Target, an acyltransferase from Streptomyces, possibly one domain of it: MMDTASTLRATIRALMQTTGESQRTLAASIGMAQPQVCRRMRADGTGSAWTLDDLDKLSAHWGIPVPDLIAGPDAALRSLAPERRATTIGGQQTMLAAA
Starting binder, a 93-residue minibinder: NDDRRLRRLKRRLRRFARELKRLKKRVDNPKAKKTIRFFIELIENAVKDDERLRRFNPRKALRYVVKFVLYYDPDNIPFVRRFVRKFRDIFRQ

In silico complex, binder last:
């Protein structure tokens, strides 16, 4: 079973994939430097931990209550408004659909 | 001095973590249990590292636990009230 820090990283990764956000765009949106986000997202868990203040910022940014962010990807994704999801490639999905 | 203050804070945080474990046993909702575990782990990591310990805010953690446990099931109010009383006892001067 993954520890809660790993679960939180997985949740944030899933949200970023769903909204089409990069680490750079997420950092700008929540008022953090991109290297701070990078360190919090290291897959091996060797980086900095997400703080409670960080969770407030993520919650405000995505409109997801902190408890749902902590609960895991499924709860967080269910709380995310459908219009926040990235579109396919083309149009504003240039980002990737892009985005 | 600073060393004595940190040792006292570590002892208080260990008591706080024990009360969180008791609260976790009382609540039935699995999501509430998982998120209480998040705060237990946060405290246990803080007591291992003086830098994290100095930055740790017990009152903010308390507010999140209360809000969080009631978010999943408001019927937990009696357990939450008891937990808050224990927190006050732990951090009383």
């Amino acid at each position: 079973m993954m520890d809660t820090a790993s679960t939180l990283r997985a949740t944030i990764r899933a949200l970023m994939q769903t909204t089409g956000e990069s680490q750079r765009t997420l950092a700008a949106s929540i008022g953090m430097a991109q290297p701070q986000v990078c360190r919090r997202m290291r897959a091996d868990g060797t980086g900095s931990a997400w703080t409670l203040d960080d969770l407030d910022k993520l919650s405000a940014h995505w409109g997801i209550p902190v408890p749902d962010l902590i609960a895991g990807p499924d709860a967080a994704l269910r709380s995310l408004a459908p219009e926040r999801r990235a579109t396919t490639i083309g149009g504003q999905q240039t980002m990737l659909a892009a985005a | 001095n600073d060393d004595r203050r940190l040792r006292r804070l570590k002892r208080r945080l260990r008591r706080f973590a024990r009360e969180l474990k008791r609260l976790k046993k009382r609540v039935d909702n699995p999501k509430a249990k998982k998120t209480i575990r998040f705060f237990i782990e946060l405290i246990e990591n803080a007591v291992k590292d003086d830098e994290r310990l100095r930055r740790f805010n017990p009152r903010k953690a308390l507010r999140y636990v209360v809000k969080f446990v009631l978010y999943y099931d408001p019927d937990n109010i009696p357990f939450v009230r008891r937990f808050v009383r224990k927190f006050r006892d732990i951090f009383r001067q």

The site on the target has three parts: the N-terminal segment from Met1 to Leu8, the stretch from Ala49 to Lys57, and the stretch from Val66 to Ala75. Together they offer a greasy surface (Leu8, Leu52, Leu55, Pro67, Ile70) dotted with acids (Asp3, Asp53, Asp56, Asp68). The starting binder meets it mainly with helices 2 and 4. On helix 2, Phe38 packs against Thr4, Leu8, Leu55 and Ile70; on helix 4, Lys60 forms salt bridges with Asp53 and Asp56. Every structure and every effect on binding described here is a model's prediction, presumably a reasonable guess, and none has been measured.

The first step is Glu41Arg, on the binder's helix 2. Glu41 hydrogen-bonds to the side chain and backbone of the target's Thr4 and packs against it, although it sits near Asp3, which has the same charge. The substitution is predicted to be damaging, and the working design stays as it was. The model no longer places the binder confidently, so there are no new contacts to interpret. Removing the like charge evidently does not make up for losing Glu41.

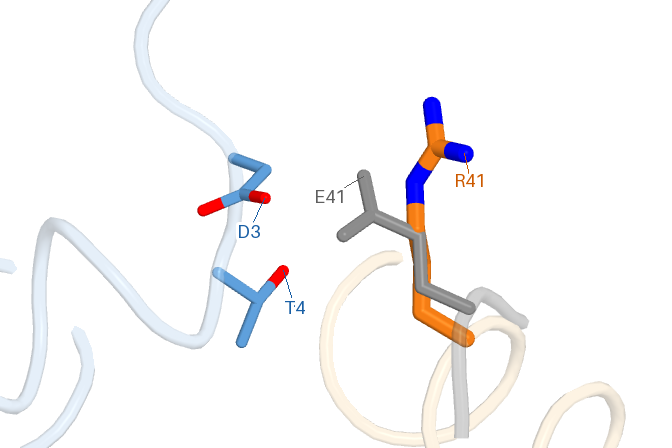
Glu41Arg, with the old side chain in gray, the new one in orange and the target's Asp3 and Thr4 in blue. Here and below, any dashes link polar atoms that lie close in one sampled model; the description keeps to bonds found in a majority of the models.

Phe68Ser comes next, on helix 4. Phe68 packs against the target's Pro67 and Ile70. The modelled interface improves, and the serine is carried forward. Ser68 still touches Pro67 but gives up Ile70. Elsewhere, the binder's Lys31 now packs against Ala71 and Arg37 hydrogen-bonds to the backbone of Met2, while Tyr64 loses its packing on Leu52. The smaller side chain may let the helices settle differently, but the contacts do not prove it.

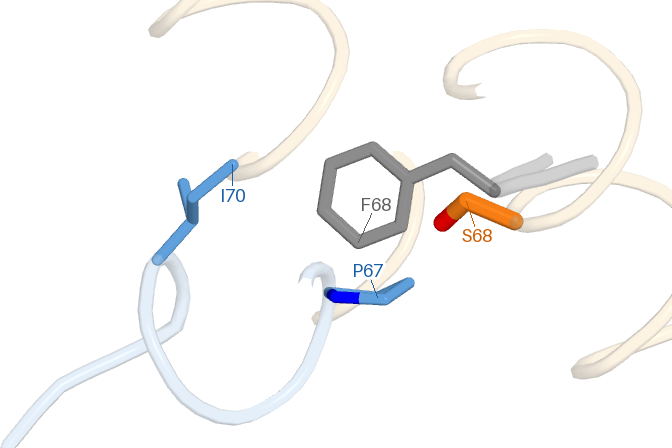
Phe68Ser beside the target's Pro67 and Ile70.

The following step pairs Glu19Ala, on helix 1, with Glu41Asp. Glu19 has no steady contact with the target; Glu41 still holds Thr4 through side chain and backbone. This pair is predicted to bind more weakly and is dropped. Asp41 keeps only a hydrogen bond to Thr4's side chain, and Arg37 loses its bond to the Met2 backbone. Aspartate is one carbon shorter than glutamate, which may explain the lost contacts, though the two substitutions were not tested apart.

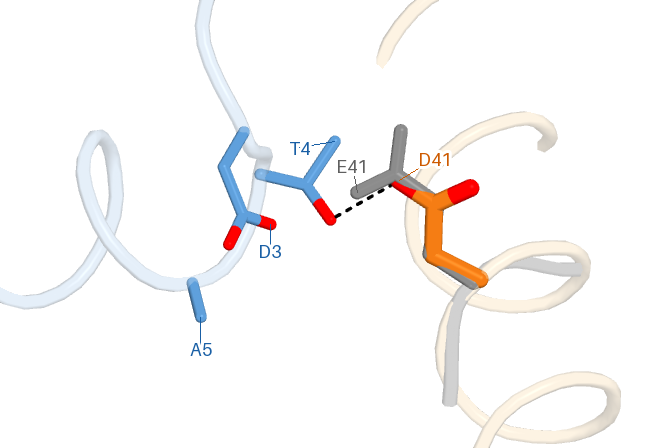
Glu41Asp near the target's Asp3, Thr4 and Ala5.

Phe56Met changes the loop leading into helix 4, where Phe56 makes no steady contact with the target. It is predicted to be advantageous, and methionine joins the working design. Met56 does not make steady contact either. The gains lie elsewhere: Lys31 packs against Ala75, Tyr64 hydrogen-bonds to the backbone of Leu52, and Tyr72 to that of Asp68. Any benefit is therefore probably indirect, and the contacts do not show how it arises.

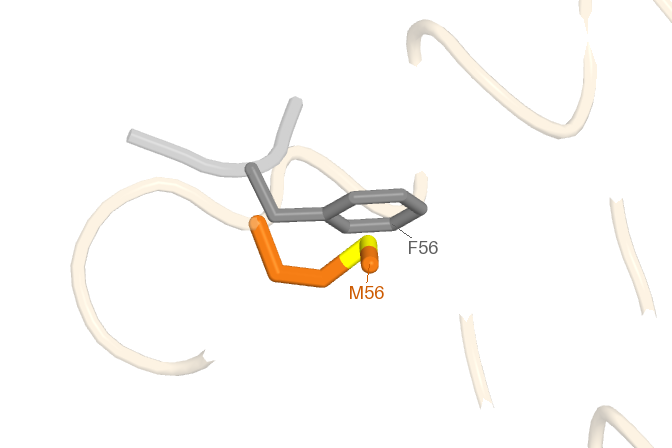
Phe56Met, in a part of the binder with no target residue close enough to draw.

Two substitutions now arrive together: Lys34Asp on helix 2 and Tyr71Arg on helix 4. Lys34 packs against Ala71 and hydrogen-bonds to its backbone; Tyr71 packs on Pro65 and Pro67 and hydrogen-bonds to Asp68. The pair is predicted to bind far more tightly, and both are kept. The binder shifts on the target. Asp34 now hydrogen-bonds to Thr4's side chain and backbone, while Arg71 forms a salt bridge with Asp68 and packs on Ala71. Pairing a positive charge with Asp68 is a sensible reason for part of the gain, but the two changes cannot be separated.

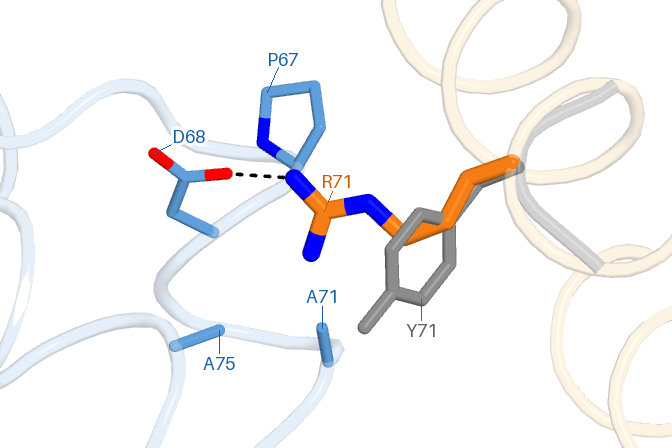
Tyr71Arg near the target's Pro67, Asp68, Ala71 and Ala75, with the earlier binder laid onto the new model.

A triple step follows: Arg37Tyr and Phe39Ala on helix 2, with Arg71Lys on helix 4. In the working design Arg37 only grazes Asp3, Phe39 packs on Ile70, and Arg71 holds Asp68 and Ala71. The modelled interface deteriorates severely, and all three are rejected. With no reliable placement of the binder, new contacts cannot be read. Losing the aromatic ring at 39 is a plausible contributor, but nothing here separates the three.

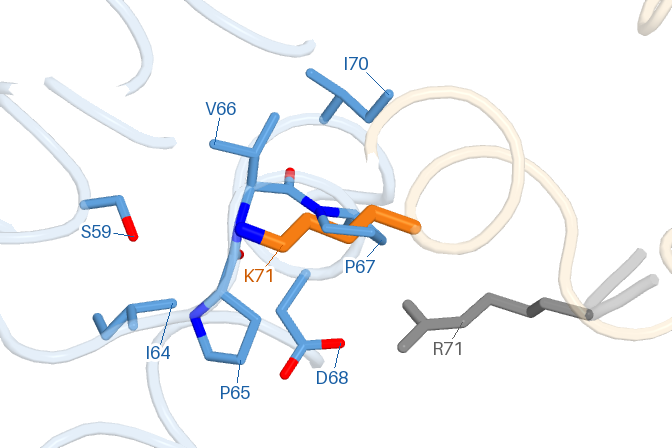
Arg71Lys, laid onto the earlier model, near target residues including Pro67, Asp68 and Ile70.

The next step combines Asp34Tyr with Lys60Arg and Tyr64Lys on helix 4. Asp34 holds Thr4, Lys60 forms a salt bridge with Asp56, and Tyr64 packs on Leu52, Val66 and Pro67 while hydrogen-bonding to Asp56. Together they are predicted to be very harmful, so none is kept. The binder shifts again: Tyr34 packs on Thr4, Thr7, Ile70 and Ala71, Arg60 pairs with Asp53, and Lys64 pairs with Asp56 but keeps only Leu52 from the packing. Lysine has no aromatic ring to cover Val66 and Pro67, which may be part of the cost.

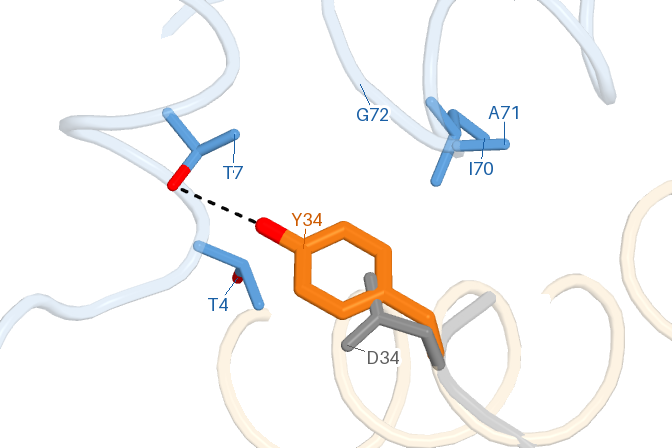
Asp34Tyr near the target's Thr4, Thr7, Ile70, Ala71 and Gly72, with the earlier binder laid onto the new model.

Ala61Leu enlarges a helix 4 side chain that just grazes Leu52. It is predicted to be harmless but no better, and the alanine stays. Leu61 does pack on Leu52, yet Lys31 loses its hydrogen bond to the Ala71 backbone. The added greasy contact may simply be offset elsewhere.

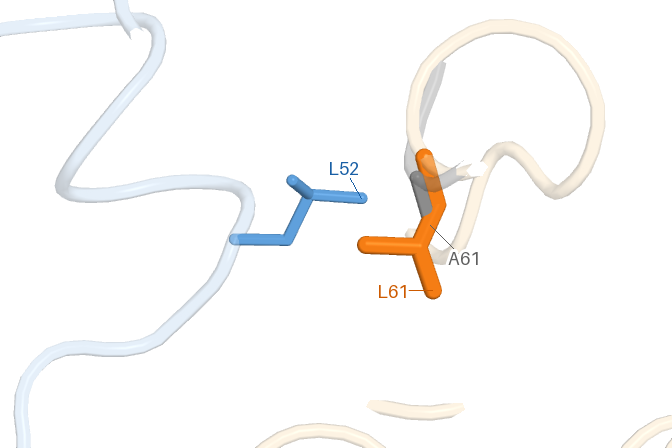
Ala61Leu beside the target's Leu52.

Ile43Val trims a helix 2 residue that has no steady contact with the target. The substitution is predicted to be tolerated, with essentially no change, and is not adopted. Val43 makes no steady contact either. The salt bridge between Arg55 and Asp53 disappears from the model, without an evident link to this small change.

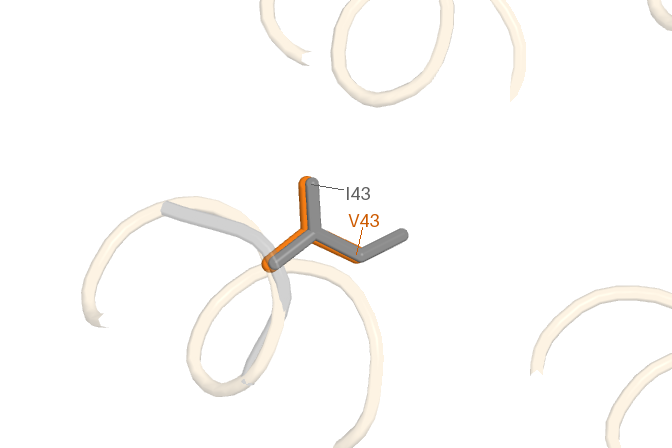
Ile43Val, with no target residue close enough to draw.

Phe39Leu is then tried with Arg55His, on helix 3. Phe39 packs on Ile70, and Arg55 forms a salt bridge with Asp53. The pair is predicted to bind more weakly, and the working design is unchanged. Leu39 only grazes Leu52, while His55 packs on Asp53 without the salt bridge. Either loss could matter, and the step does not say which dominates.

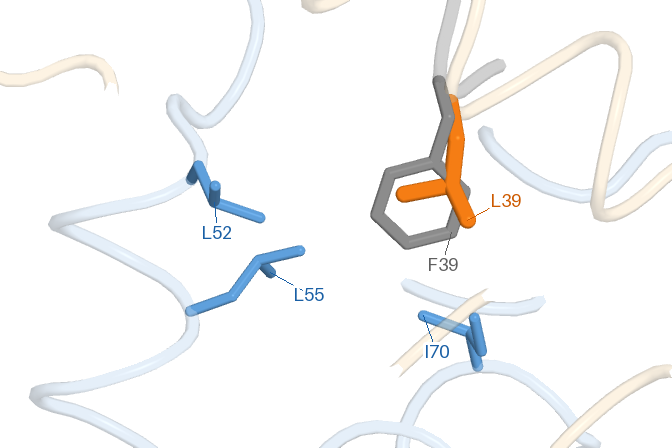
Phe39Leu near the target's Leu52, Leu55 and Ile70.

Another triple step brings Thr35Ile on helix 2, Arg52Gln on helix 3 and Asn57Ser in the loop. Thr35 hydrogen-bonds to Thr4, Arg52 packs on Thr51 near the binder's own Arg40, and Asn57 barely reaches Leu52. The combination is predicted to be helpful, and all three enter the working design. Ile35 packs on Ile70 instead of bonding to Thr4; Gln52 still packs on Thr51, and Ser57 remains marginal. A greasy side chain suits Ile70, though the credit belongs to the group.

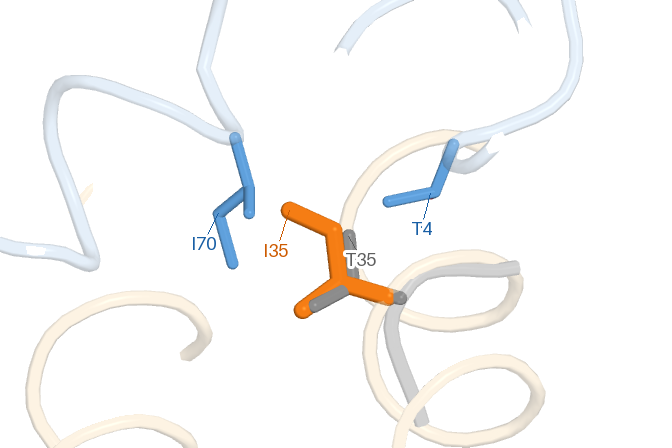
Thr35Ile near the target's Thr4 and Ile70.

Pro30Asn, Tyr64Trp and Tyr72Phe are tested as a group. Pro30 packs on Met1, Tyr64 covers Leu52, Val66 and Pro67 and hydrogen-bonds to Asp56, and Tyr72 just touches Ala71. Predicted binding stays about the same, so the group is set aside. Asn30 keeps Met1, Trp64 packs more widely, reaching Leu55 as well, and Phe72 packs on Ala71. Against that, Tyr64's hydrogen bond and Ile35's packing on Ile70 are lost, which may balance the account.

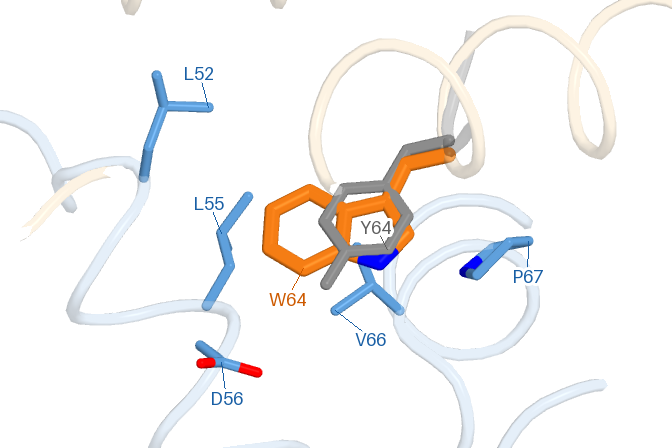
Tyr64Trp among the target's Leu52, Leu55, Asp56, Val66 and Pro67.

Gln52Leu and Arg71Met form the next step. Gln52 packs on Thr51; Arg71 pairs with Asp68 and packs on Ala71. The modelled interface deteriorates, and both are discarded. Leu52 barely meets Ala49, and Met71 packs on Pro67 but, being uncharged, cannot replace the salt bridge. The binder also shifts, with Pro30 leaving Met1 and Asp34 losing its bond to the Thr4 backbone. The loss of charge at 71 is a likely factor, not an isolated one.

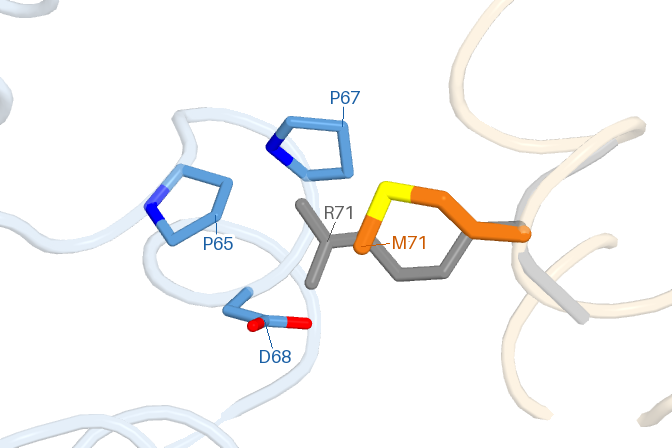
Arg71Met near the target's Pro65, Pro67 and Asp68, with the earlier binder laid onto the new model.

Arg55Tyr stands alone. Arg55 packs on Asp53 and forms a salt bridge with it, despite having Lys57 of the target nearby. The substitution is predicted to be damaging, and arginine stays. Tyr55 packs on Thr51 instead, and the binder shifts, again losing Pro30's contact with Met1 and Asp34's bond to the Thr4 backbone. The missing positive charge opposite Asp53 is the simplest explanation.

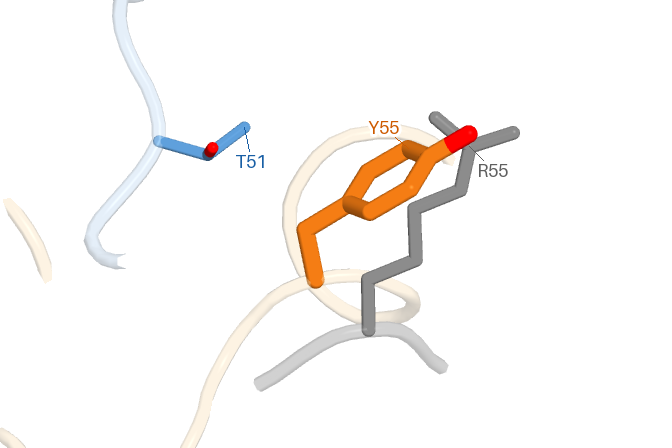
Arg55Tyr near the target's Thr51, with the earlier binder laid onto the new model.

Lys31Val and Phe39Ile alter helix 2 together. Lys31 packs on Ala71, and Phe39 on Ile70. The pair is predicted to bind much more weakly and goes no further. Val31 still packs on Ala71, but Ile39 only grazes Leu52. The binder shifts, with the same losses at Met1 and the Thr4 backbone. Isoleucine is greasy but lacks the ring, so shape at 39 may matter as well as greasiness; the change at 31 could also contribute.

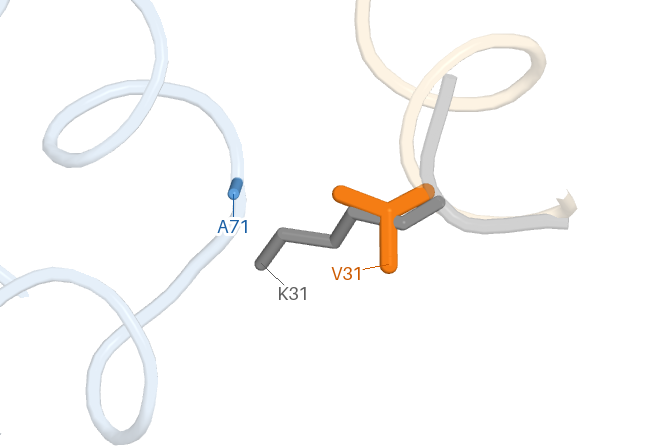
Lys31Val near the target's Ala71, with the earlier binder laid onto the new model.

Arg71Lys is now tried by itself. Arg71 pairs with Asp68 and packs on Ala71. Although the positive charge is preserved, the substitution is predicted to be highly damaging, and arginine remains. Lys71 keeps the salt bridge but not the packing on Ala71, and the binder shifts away from Met1 and the Thr4 backbone once more. Charge alone seems insufficient here; arginine's larger, flatter end group may be what fits.

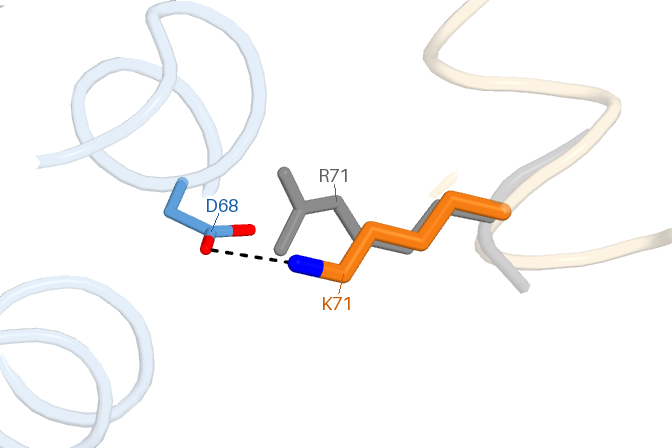
Arg71Lys near the target's Asp68, with the earlier binder laid onto the new model.

The best design overall is therefore the one set by the Thr35Ile, Arg52Gln and Asn57Ser step, which also carries Phe68Ser, Phe56Met, Lys34Asp and Tyr71Arg. It is predicted to bind far more tightly than the starting binder.

Best design: NDDRRLRRLKRRLRRFARELKRLKKRVDNPKAKDIIRFFIELIENAVKDDEQLRRMSPRKALRYVVKSVLRYDPDNIPFVRRFVRKFRDIFRQ

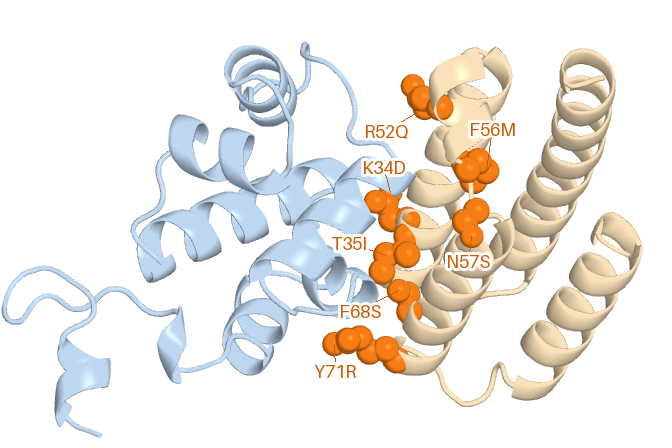
The whole complex, with the target in pale blue, the binder in pale orange and the side chains that differ from the start as orange spheres.

What the predictions favor is a binder that matches the target's acids with well-placed positive charges and covers its greasy patches with side chains of the right shape. The clearest requirement is arginine at 71, facing Asp68 and Ala71: lysine alone is predicted to be much worse, and methionine fails in company. Arginine at 55, facing Asp53, is also favored, since tyrosine alone does worse and histidine does no better in a pair.

Other positions carry more doubt because their changes came in groups. Phenylalanine at 39 looks worth keeping against Ile70, as alanine, leucine and isoleucine all appear in weaker combinations. Aspartate at 34, bonded to Thr4, and isoleucine at 35, on Ile70, each arrived in an improving group. At 64, a large aromatic side chain suits Leu52, Val66 and Pro67: tryptophan is tolerated in its group, while lysine appears in a much weaker one. Lys60, paired with Asp56, is best left alone for lack of a clean test. Glu41 mattered in the early models, but it makes no listed contact in the best one, so its role there is open.

The main things to avoid are swapping arginine for lysine at 71 as if charge were everything, removing the positive charge at 55, and assuming that more greasy contact helps. Leucine at 61 gains a contact without a predicted benefit, and serine at 68 outperforms phenylalanine despite touching less. It is also worth watching Pro30 on Met1 and Asp34 on the Thr4 backbone, because several of the weaker variants lose both when the binder shifts.